# Designing a minibinder for a PAS domain-containing protein from Azospirillum

Target: MLGLLHRSGRQGAAARPVAPVEVHRQPDGFALEWQQHVKALRRAHAEFGPGFVADLKAAGLLDRCLVMTSERVDGPLVFRFVGHPTIGVFGREWARRQIGKPLEADPFWECTAPMAAVYEEATNADPVFNRCLLAGLLPSPVPFCHMVVGWRDPLGRRAVVSAIDA

Starting binder: SRRRRRVERAIAAIRRAFDRALESGSSGISLDVYEFRNADGDLFLLAMLSYSGSATREEIRRAQAAFDRFAERVLRRV

The two are predicted to dock like this:
Amino acid sequence: MLGLLHRSGRQGAAARPVAPVEVHRQPDGFALEWQQHVKALRRAHAEFGPGFVADLKAAGLLDRCLVMTSERVDGPLVFRFVGHPTIGVFGREWARRQIGKPLEADPFWECTAPMAAVYEEATNADPVFNRCLLAGLLPSPVPFCHMVVGWRDPLGRRAVVSAIDA
Amino acid sequence: SRRRRRVERAIAAIRRAFDRALESGSSGISLDVYEFRNADGDLFLLAMLSYSGSATREEIRRAQAAFDRFAERVLRRV
């Protein structure tokens, strides 16, 4: 997984497919078709911006995503949009409070800190896909998977979209 | 607490299931498990399965199936 922290010594565990195009072309059981659609939209938009968000929304996919951006080259990722799966885990009031705040200001930060490495990896390299199980937060564990796509502009500002199925 | 012990047992069970499913040193697949606490002191588990380019499709399918079976058992209600 993010473990997803990619042991030092492991070759391109999350960053590089053996055959970049073929690894993602027919991902039997890796990612869902709609997550592959998000990945395709990422590839169609060299830069993050209103156009990508509009396309994501027009495809009916925005509500399944978490969107974050960094306004500064060395600044933190900031919550910009919180979709239904994430609301389902942390609650609507949490989601409302987090918009405009950095990842590290999240009261659940210690539960979500491992995700920061995935987000950073996705802004530097290929999209990242993980299957995850979050336990302890609710009476029942929460299985989910995410396809994470990212951008880094020439000034080092970043954007991340996590396409979450829960 | 009772919830804490349940989470700890789930962590151990998923590690054992993952190790058995992949047997001897699958090089391109990893399972990472994080334990952490929220502000109220509740214990949480995040288990994450990831792949590298050196993992074969068959290895990935086996790992996903093992992970999914474990997740279903953990999701089972008492």
């Amino acid at each position: 997984m993010l473990g997803l922290l990619h042991r030092s010594g492991r070759q391109g565990a999350a960053a590089r497919p053996v055959a970049p195009v073929e690894v993602h072309r027919q991902p039997d059981g890796f990612a869902l078709e709609w997550q592959q659609h998000v990945k395709a939209l990422r590839r169609a938009h060299a830069e993050f911006g209103p156009g990508f968000v509009a396309d994501l929304k027009a495809a009916g996919l925005l509500d399944r995503c978490l969107v974050m951006t960094s306004e500064r080259v060395d600044g933190p990722l900031v919550f910009r949009f919180v979709g239904h799966p994430t609301i389902g885990v942390f609650g609507r009031e949490w989601a409302r409070r987090q918009i405009g705040k950095p990842l590290e200001a999240d009261p659940f930060w210690e539960c979500t800190a491992p995700m920061a490495a995935v987000y950073e990896e996705a802004t530097n390299a290929d999209p990242v896909f993980n299957r995850c199980l979050l336990a302890g937060l609710l009476p029942s564990p929460v299985p989910f998977c995410h396809m994470v796509v990212g951008w880094r502009d020439p000034l080092g500002r970043r954007a991340v979209v996590s396409a979450i199925d829960a | 607490s009772r919830r804490r012990r349940r989470v700890e047992r789930a962590i151990a069970a998923i590690r054992r299931a993952f190790d058995r499913a992949l047997e001897s040193g699958s090089s391109g697949i990893s399972l990472d498990v994080y334990e952490f606490r929220n502000a109220d002191g509740d214990l949480f588990l995040l288990a994450m399965l990831s792949y590298s380019g050196s993992a074969t499709r068959e290895e990935i399918r086996r790992a996903q199936a093992a992970f999914d079976r474990f997740a279903e058992r953990v999701l089972r209600r008492v």

Every structure and effect described here comes from computer prediction rather than measurement.

## F to E at position 36, L to I at 43, L to F at 49

Problem: Might this mutant be expected to bind more poorly than the starting design?

Solution: Yes, poorer binding is expected. Position 36, on the binder's first strand, trades a ring for a charge, while 43 and 49, on the second, stay hydrophobic. Neither design docks reliably, so contacts cannot explain the decline.

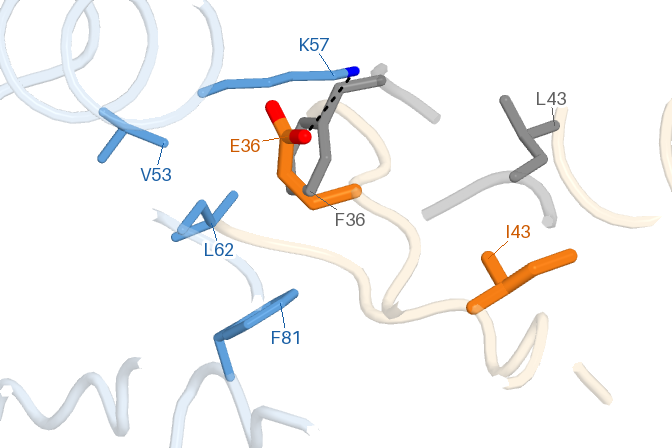
Swaps at 36 and 43 near target V53, K57, L62 and F81, with old side chains gray, new ones orange and target residues blue. These views use one predicted model apiece and draw its polar contacts as dashes; only those that persist from model to model count as bonds in the text.

## Y to F at position 34, Q to D at 64, F to K at 67

Problem: Is this mutant predicted to strengthen or weaken binding?

Solution: It is predicted to weaken it. The first strand loses a hydroxyl and the second helix gains charges. Placement stays uncertain, leaving the cause unknown. The starting design remains the running best.

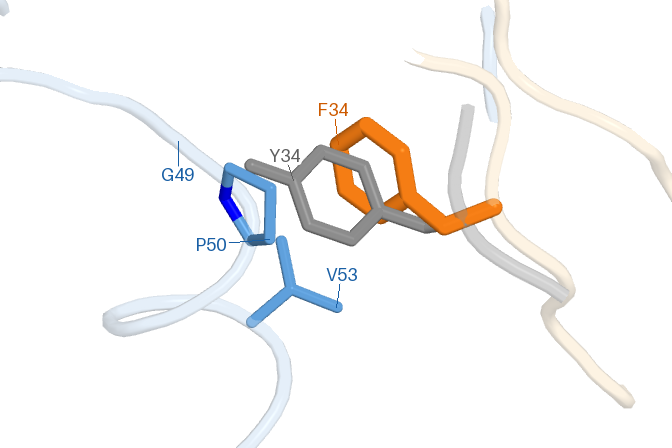
Y to F at position 34, with target G49, P50 and V53.

## S to H at position 30, S to D at 54, V to L at 78

Problem: How do these swaps affect the computed favourability of binding?

Solution: It goes up, and this mutant becomes the running best. The binder now has a credible placement, yet H30 on its first strand and D54 in a loop make no lasting target contact. Its terminal L78 only grazes target P139. These contacts do not explain the gain.

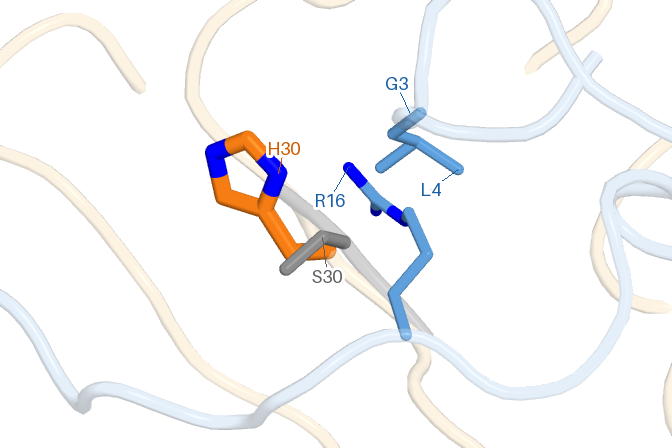
S to H at position 30, with target G3, L4 and R16.

## R to L at position 3, Y to K at 34, G to D at 53

Problem: Are these swaps likely to strengthen predicted binding?

Solution: No, they probably weaken it, and the placement becomes uncertain. In the running best, Y34 rests against target P114, loop residue G53 brushes target R25, and R3 on the first helix has no regular partner. Lysine may suit proline's nonpolar surface less than a ring does, or the loop may need glycine's flexibility.

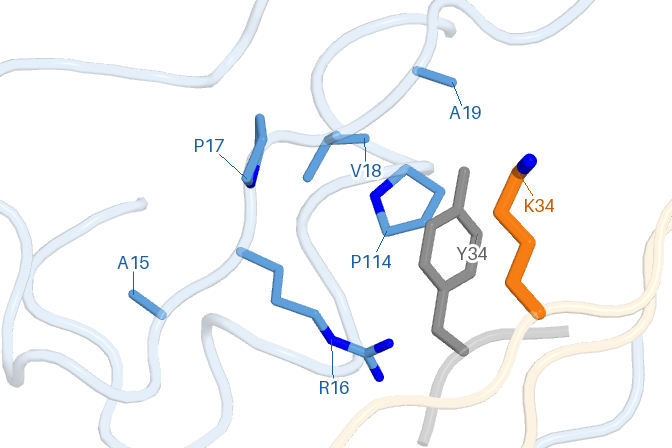
Y to K at position 34, with target A15 to A19 and P114.

## S to N at position 52, Q to M at 64

Problem: Is modelled binding better after these swaps, or not?

Solution: Not better; it is about the same. In the binder's loop, N52 leans on target H24, which serine only skims. On the second helix, M64 meets target F30, whereas glutamine lies against target R131. The contacts change without evident benefit, and neither swap is kept.

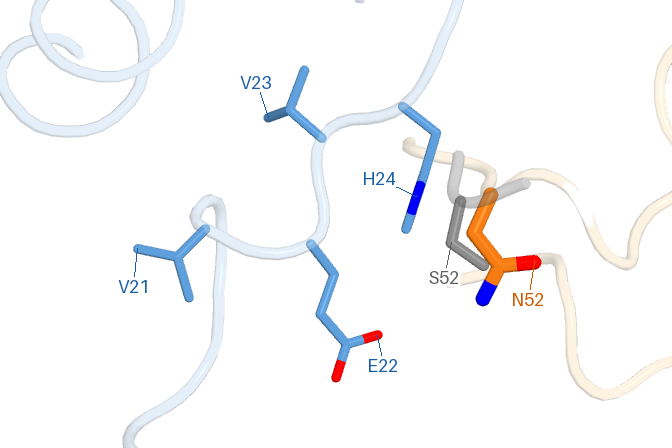
S to N at position 52, with target V21 to H24.

## R to H at position 15, F to Y at 44, L to I at 75

Problem: Before this mutant goes on an order sheet, is it predicted to hurt binding?

Solution: No, it looks essentially neutral, though the binder shifts. On the second strand, Y44 covers target C111, G136 and L137 just as phenylalanine does. On the helices, I75 keeps target P141 and adds P143, while H15 newly reaches target R7. More contact need not mean a better design, and the running best stays.

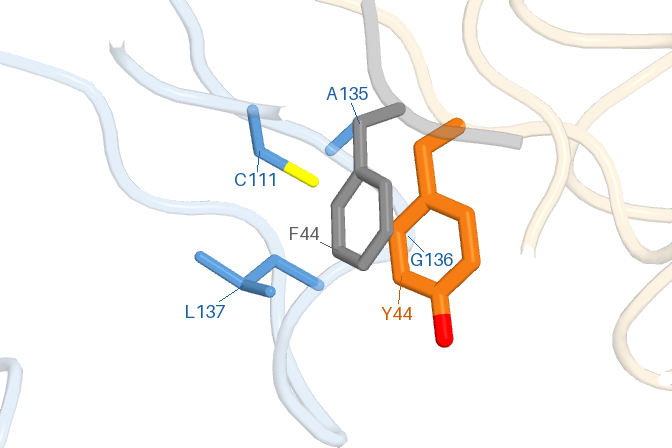
F to Y at position 44, with target C111 and A135 to L137.

## L to I at position 31, L to W at 46, D to W at 54

Problem: Might this mutant be expected to bind more poorly?

Solution: Yes, much poorer binding is expected, with no dependable placement. Binder L31 and D54 lack steady target partners, but L46, on the second strand, nestles among target P114, M115 and L134. Tryptophan may be too bulky for that hydrophobic site, although the other swaps could contribute.

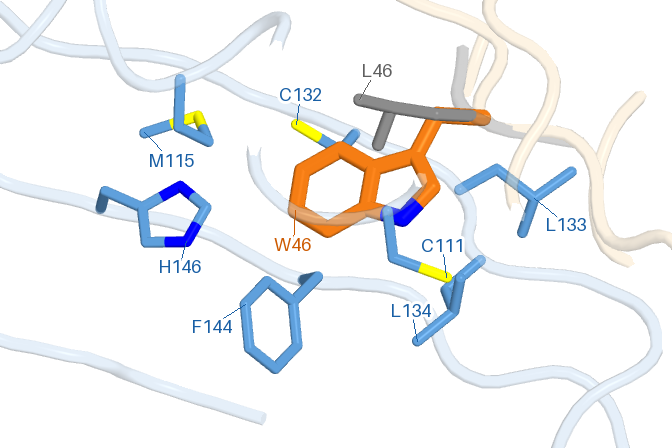
L to W at position 46, with target C111, M115, C132 to L134, F144 and H146.

## Y to F at position 34, L to I at 46

Problem: Are these swaps predicted to strengthen or weaken binding?

Solution: They are predicted to weaken it greatly, and docking becomes unreliable. Both original residues touch target P114. Phenylalanine drops tyrosine's hydroxyl, and isoleucine branches closer to the backbone than leucine. Together with the tryptophan mutant, this suggests that position 46 needs a particular shape, but the swap at 34 may share the blame.

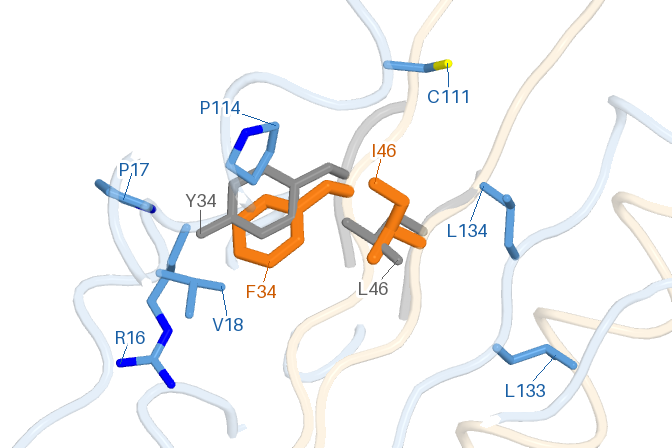
Swaps at 34 and 46, with target R16 to V18, C111, P114, L133 and L134.

## D to E at position 19, A to F at 47, F to G at 67

Problem: What happens to the computed favourability of binding?

Solution: It falls sharply, and no convincing placement remains. Binder A47 forms a backbone hydrogen bond with target L133, while F67 lies across target R131, C132 and L133. A ring at 47 might crowd the paired strands, and glycine at 67 removes a side chain and can destabilise a helix. D19, on the first helix, has no steady contact to lose.

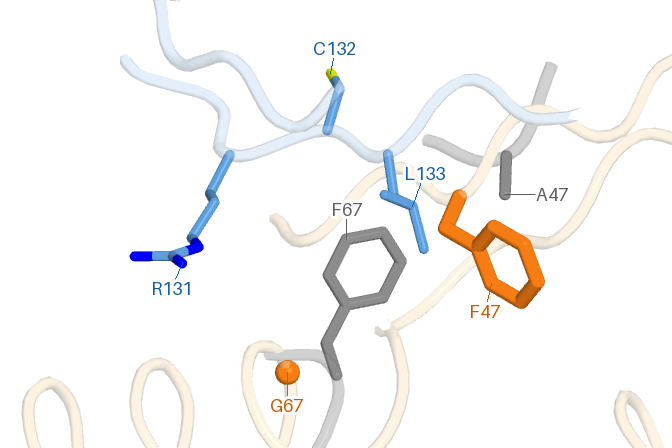
Swaps at 47 and 67, with target R131 to L133.

## R to K at position 15, S to A at 52, R to H at 61

Problem: Is this mutant likely to bind more strongly in the model?

Solution: No, it is probably neutral and is not kept. Position 15 still has no lasting partner, A52 skims target V23 and R25 as well as H24, and H61 on the second helix grazes target F30 as arginine does. The binder shifts, and its M48 leaves target M115. These peripheral positions appear tolerant.

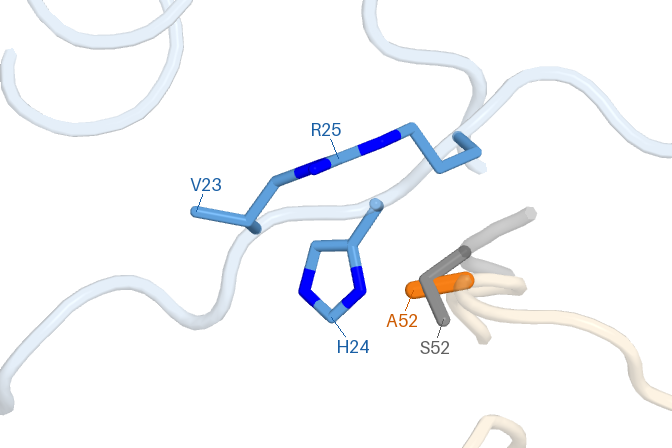
S to A at position 52, with target V23 to R25.

## Y to H at position 34, F to A at 44

Problem: Is predicted binding better after these swaps, or not?

Solution: Better, yes, and this mutant becomes the running best. H34 keeps a polar ring against target P114. The small A44 gives up target C111 and L137 but retains G136. As the binder shifts, its N38 gains a hydrogen bond to the backbone of target G136, its M48 reaches target V118, and its L49 backbone bonds to target N130. Less bulk may let the strands settle better, though neither swap is tested alone.

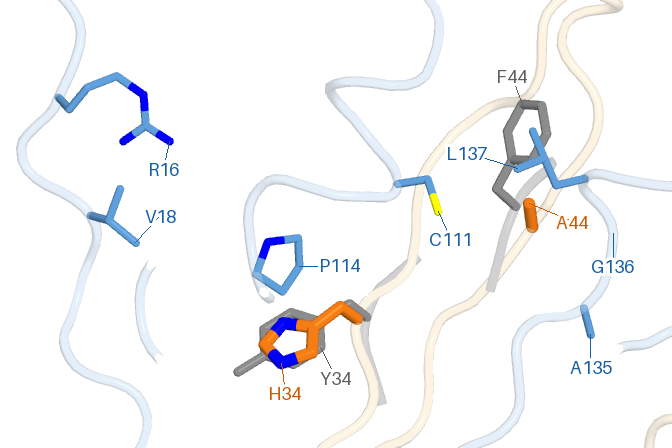
Swaps at 34 and 44, with target R16, V18, C111, P114 and A135 to L137.

## G to V at position 28, L to N at 45, R to Q at 57

Problem: Would ordering this mutant mean accepting weaker predicted binding?

Solution: Yes, far weaker, with the placement in doubt. Binder L45 both touches target A135 and pairs with its backbone. Asparagine favours strands less than leucine and may unsettle that pairing. The swap at 57 also replaces a helix residue resting on target F30, while loop residue G28 has no regular target contact.

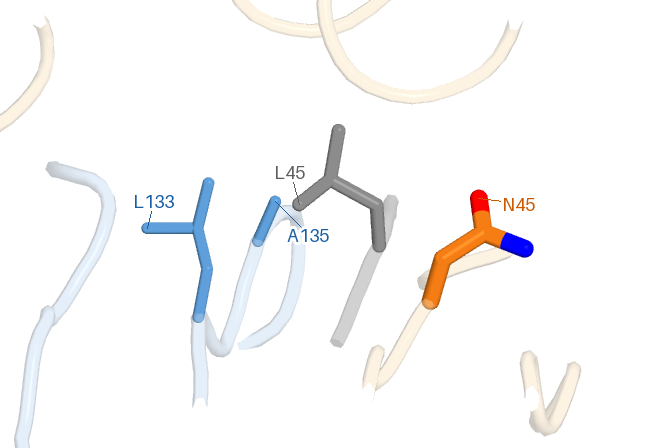
L to N at position 45, with target L133 and A135.

## G to V at position 28, L to V at 45, Q to N at 64

Problem: Might this mutant be expected to bind more poorly?

Solution: No, it should bind far better, and it becomes the running best. V45 gives up packing against target A135 but keeps the backbone bond, and valine suits strands well. Where glutamine merely rests on target R131, N64 hydrogen-bonds to it through both backbone and side chain. Binder A44 regains target L137, and L75 takes over target L133 from V74.

V28 has no steady target contact and appears in the previous mutant too, so the contrast probably arises at 45, 57 or 64.

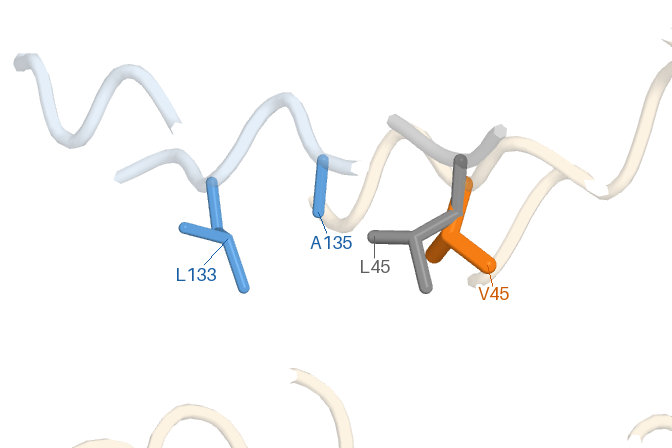
L to V at position 45, with target L133 and A135.

## L to Y at position 49, F to M at 67

Problem: Are these swaps predicted to strengthen or weaken binding?

Solution: They are predicted to weaken it markedly. Y49 retains leucine's packing and backbone pairing with target R131 but loses the bond to target N130. M67 fails to hold target R131 and C132, suggesting that a flexible chain substitutes poorly for the ring. Binder N38 and A44 also leave target L137, and Y51 leaves target F129. New contacts from binder R3 to target G136 and binder L78 to target P141 do not compensate.

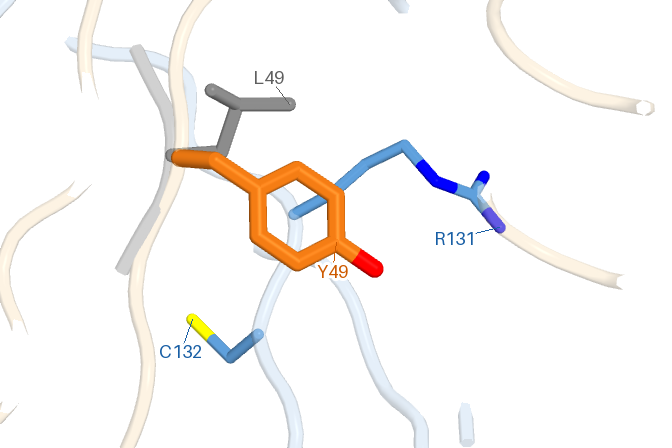
L to Y at position 49, with target R131 and C132.

## E to I at position 35, Y to F at 51, L to D at 75

Problem: How is the computed favourability of binding affected?

Solution: It goes down. Position 35, on the first strand, has no steady partner either way. On the second strand, position 51 moves from target F129 to F30. D75 keeps target P141 but loses L133, plausibly because a charge suits that nonpolar patch poorly. The binder shifts: its A71 picks up target L133, but F36 and A44 lose target L137, and L46 loses target L134.

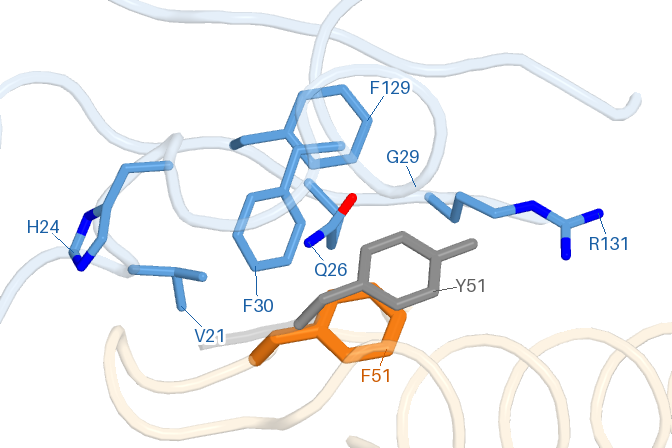
Y to F at position 51, with target V21, H24, Q26, G29, F30, F129 and R131.

## N to D at position 38, N to I at 64, F to W at 67

Problem: Are these swaps likely to strengthen modelled binding?

Solution: No, they probably weaken it severely, and docking is no longer reliable. Binder N38 touches target L137 and bonds to the G136 backbone; aspartate cannot donate a hydrogen bond as its amide can. Isoleucine cannot reproduce N64's side-chain bond to target R131, and tryptophan may overfill F67's space. Any of these could be responsible.

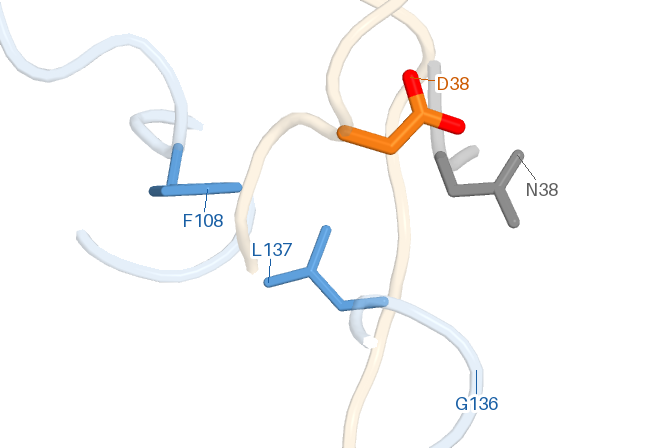
N to D at position 38, with target F108, G136 and L137.

## L to E at position 49, S to Q at 50, F to V at 67

Problem: Is predicted binding better after these swaps, or not?

Solution: It is much worse, with no trustworthy placement. Binder S50 only brushes target F129 and N130, but L49 and F67 both press against target R131. Glutamate might seem a natural partner for arginine, yet this spot may prefer nonpolar packing, and valine offers less surface than phenylalanine. The individual effects cannot be separated.

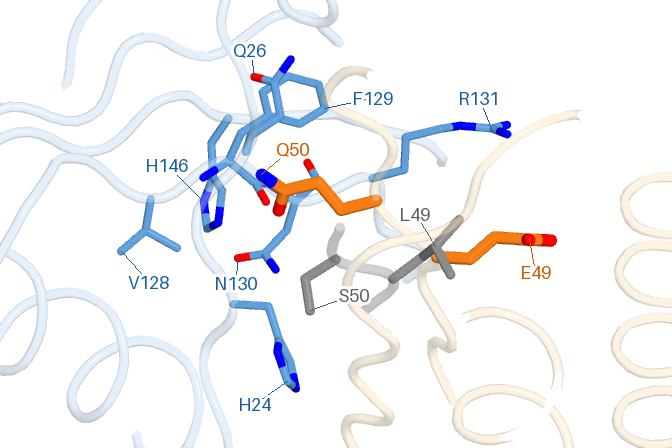
Swaps at 49 and 50, with target H24, Q26, V128 to R131 and H146.

## What this target wants from a binder

The overall best design carries V28, H30, H34, A44, V45, D54, N64 and L78. It docks convincingly and is predicted to bind far better than the start.

Final binder: SRRRRRVERAIAAIRRAFDRALESGSSVIHLDVHEFRNADGDLAVLAMLSYSGDATREEIRRANAAFDRFAERVLRRL

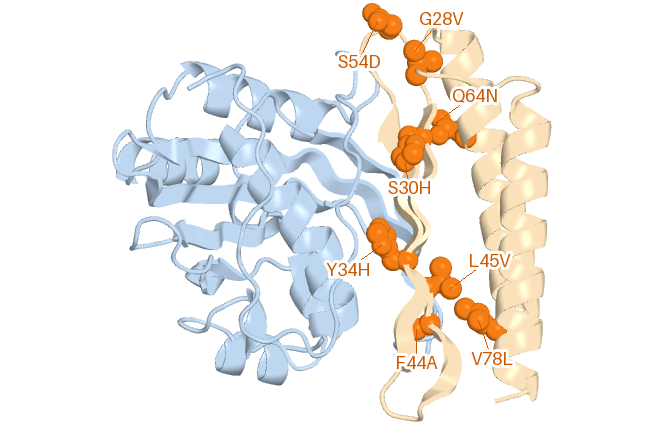
The final complex, with the target pale blue, the binder pale orange and side chains that differ from the start as orange spheres.

The predictions favour a binder strand that pairs with the target's, joining the backbones of binder V45, A47 and L49 to target A135, L133 and R131. Hydrophobic side chains surround this seam. Binder L46 meets target P114, M115, L134 and F144; binder M48 meets target P114, V118, N130 and C132; and binder F36 meets target E110, C111, L134 and L137. The best model also has a polar ring at 34, a small residue at 44, tyrosine at 51 against target F129, and an amide at 38 bonding to target G136.

On the second helix, the predictions favour surrounding target R131 with hydrogen bonds from N64, a salt bridge from D68 and the ring of F67. Nonpolar I60 and L75 cover target F30 and target L133 and P141, respectively.

The models argue against replacing L46, L49 or F67, since every mutant that does so fares worse. They also caution against bulk at 47, asparagine at 45 and aspartate at 38 or 75. Because swaps always come in combination, these preferences for single positions remain inferences.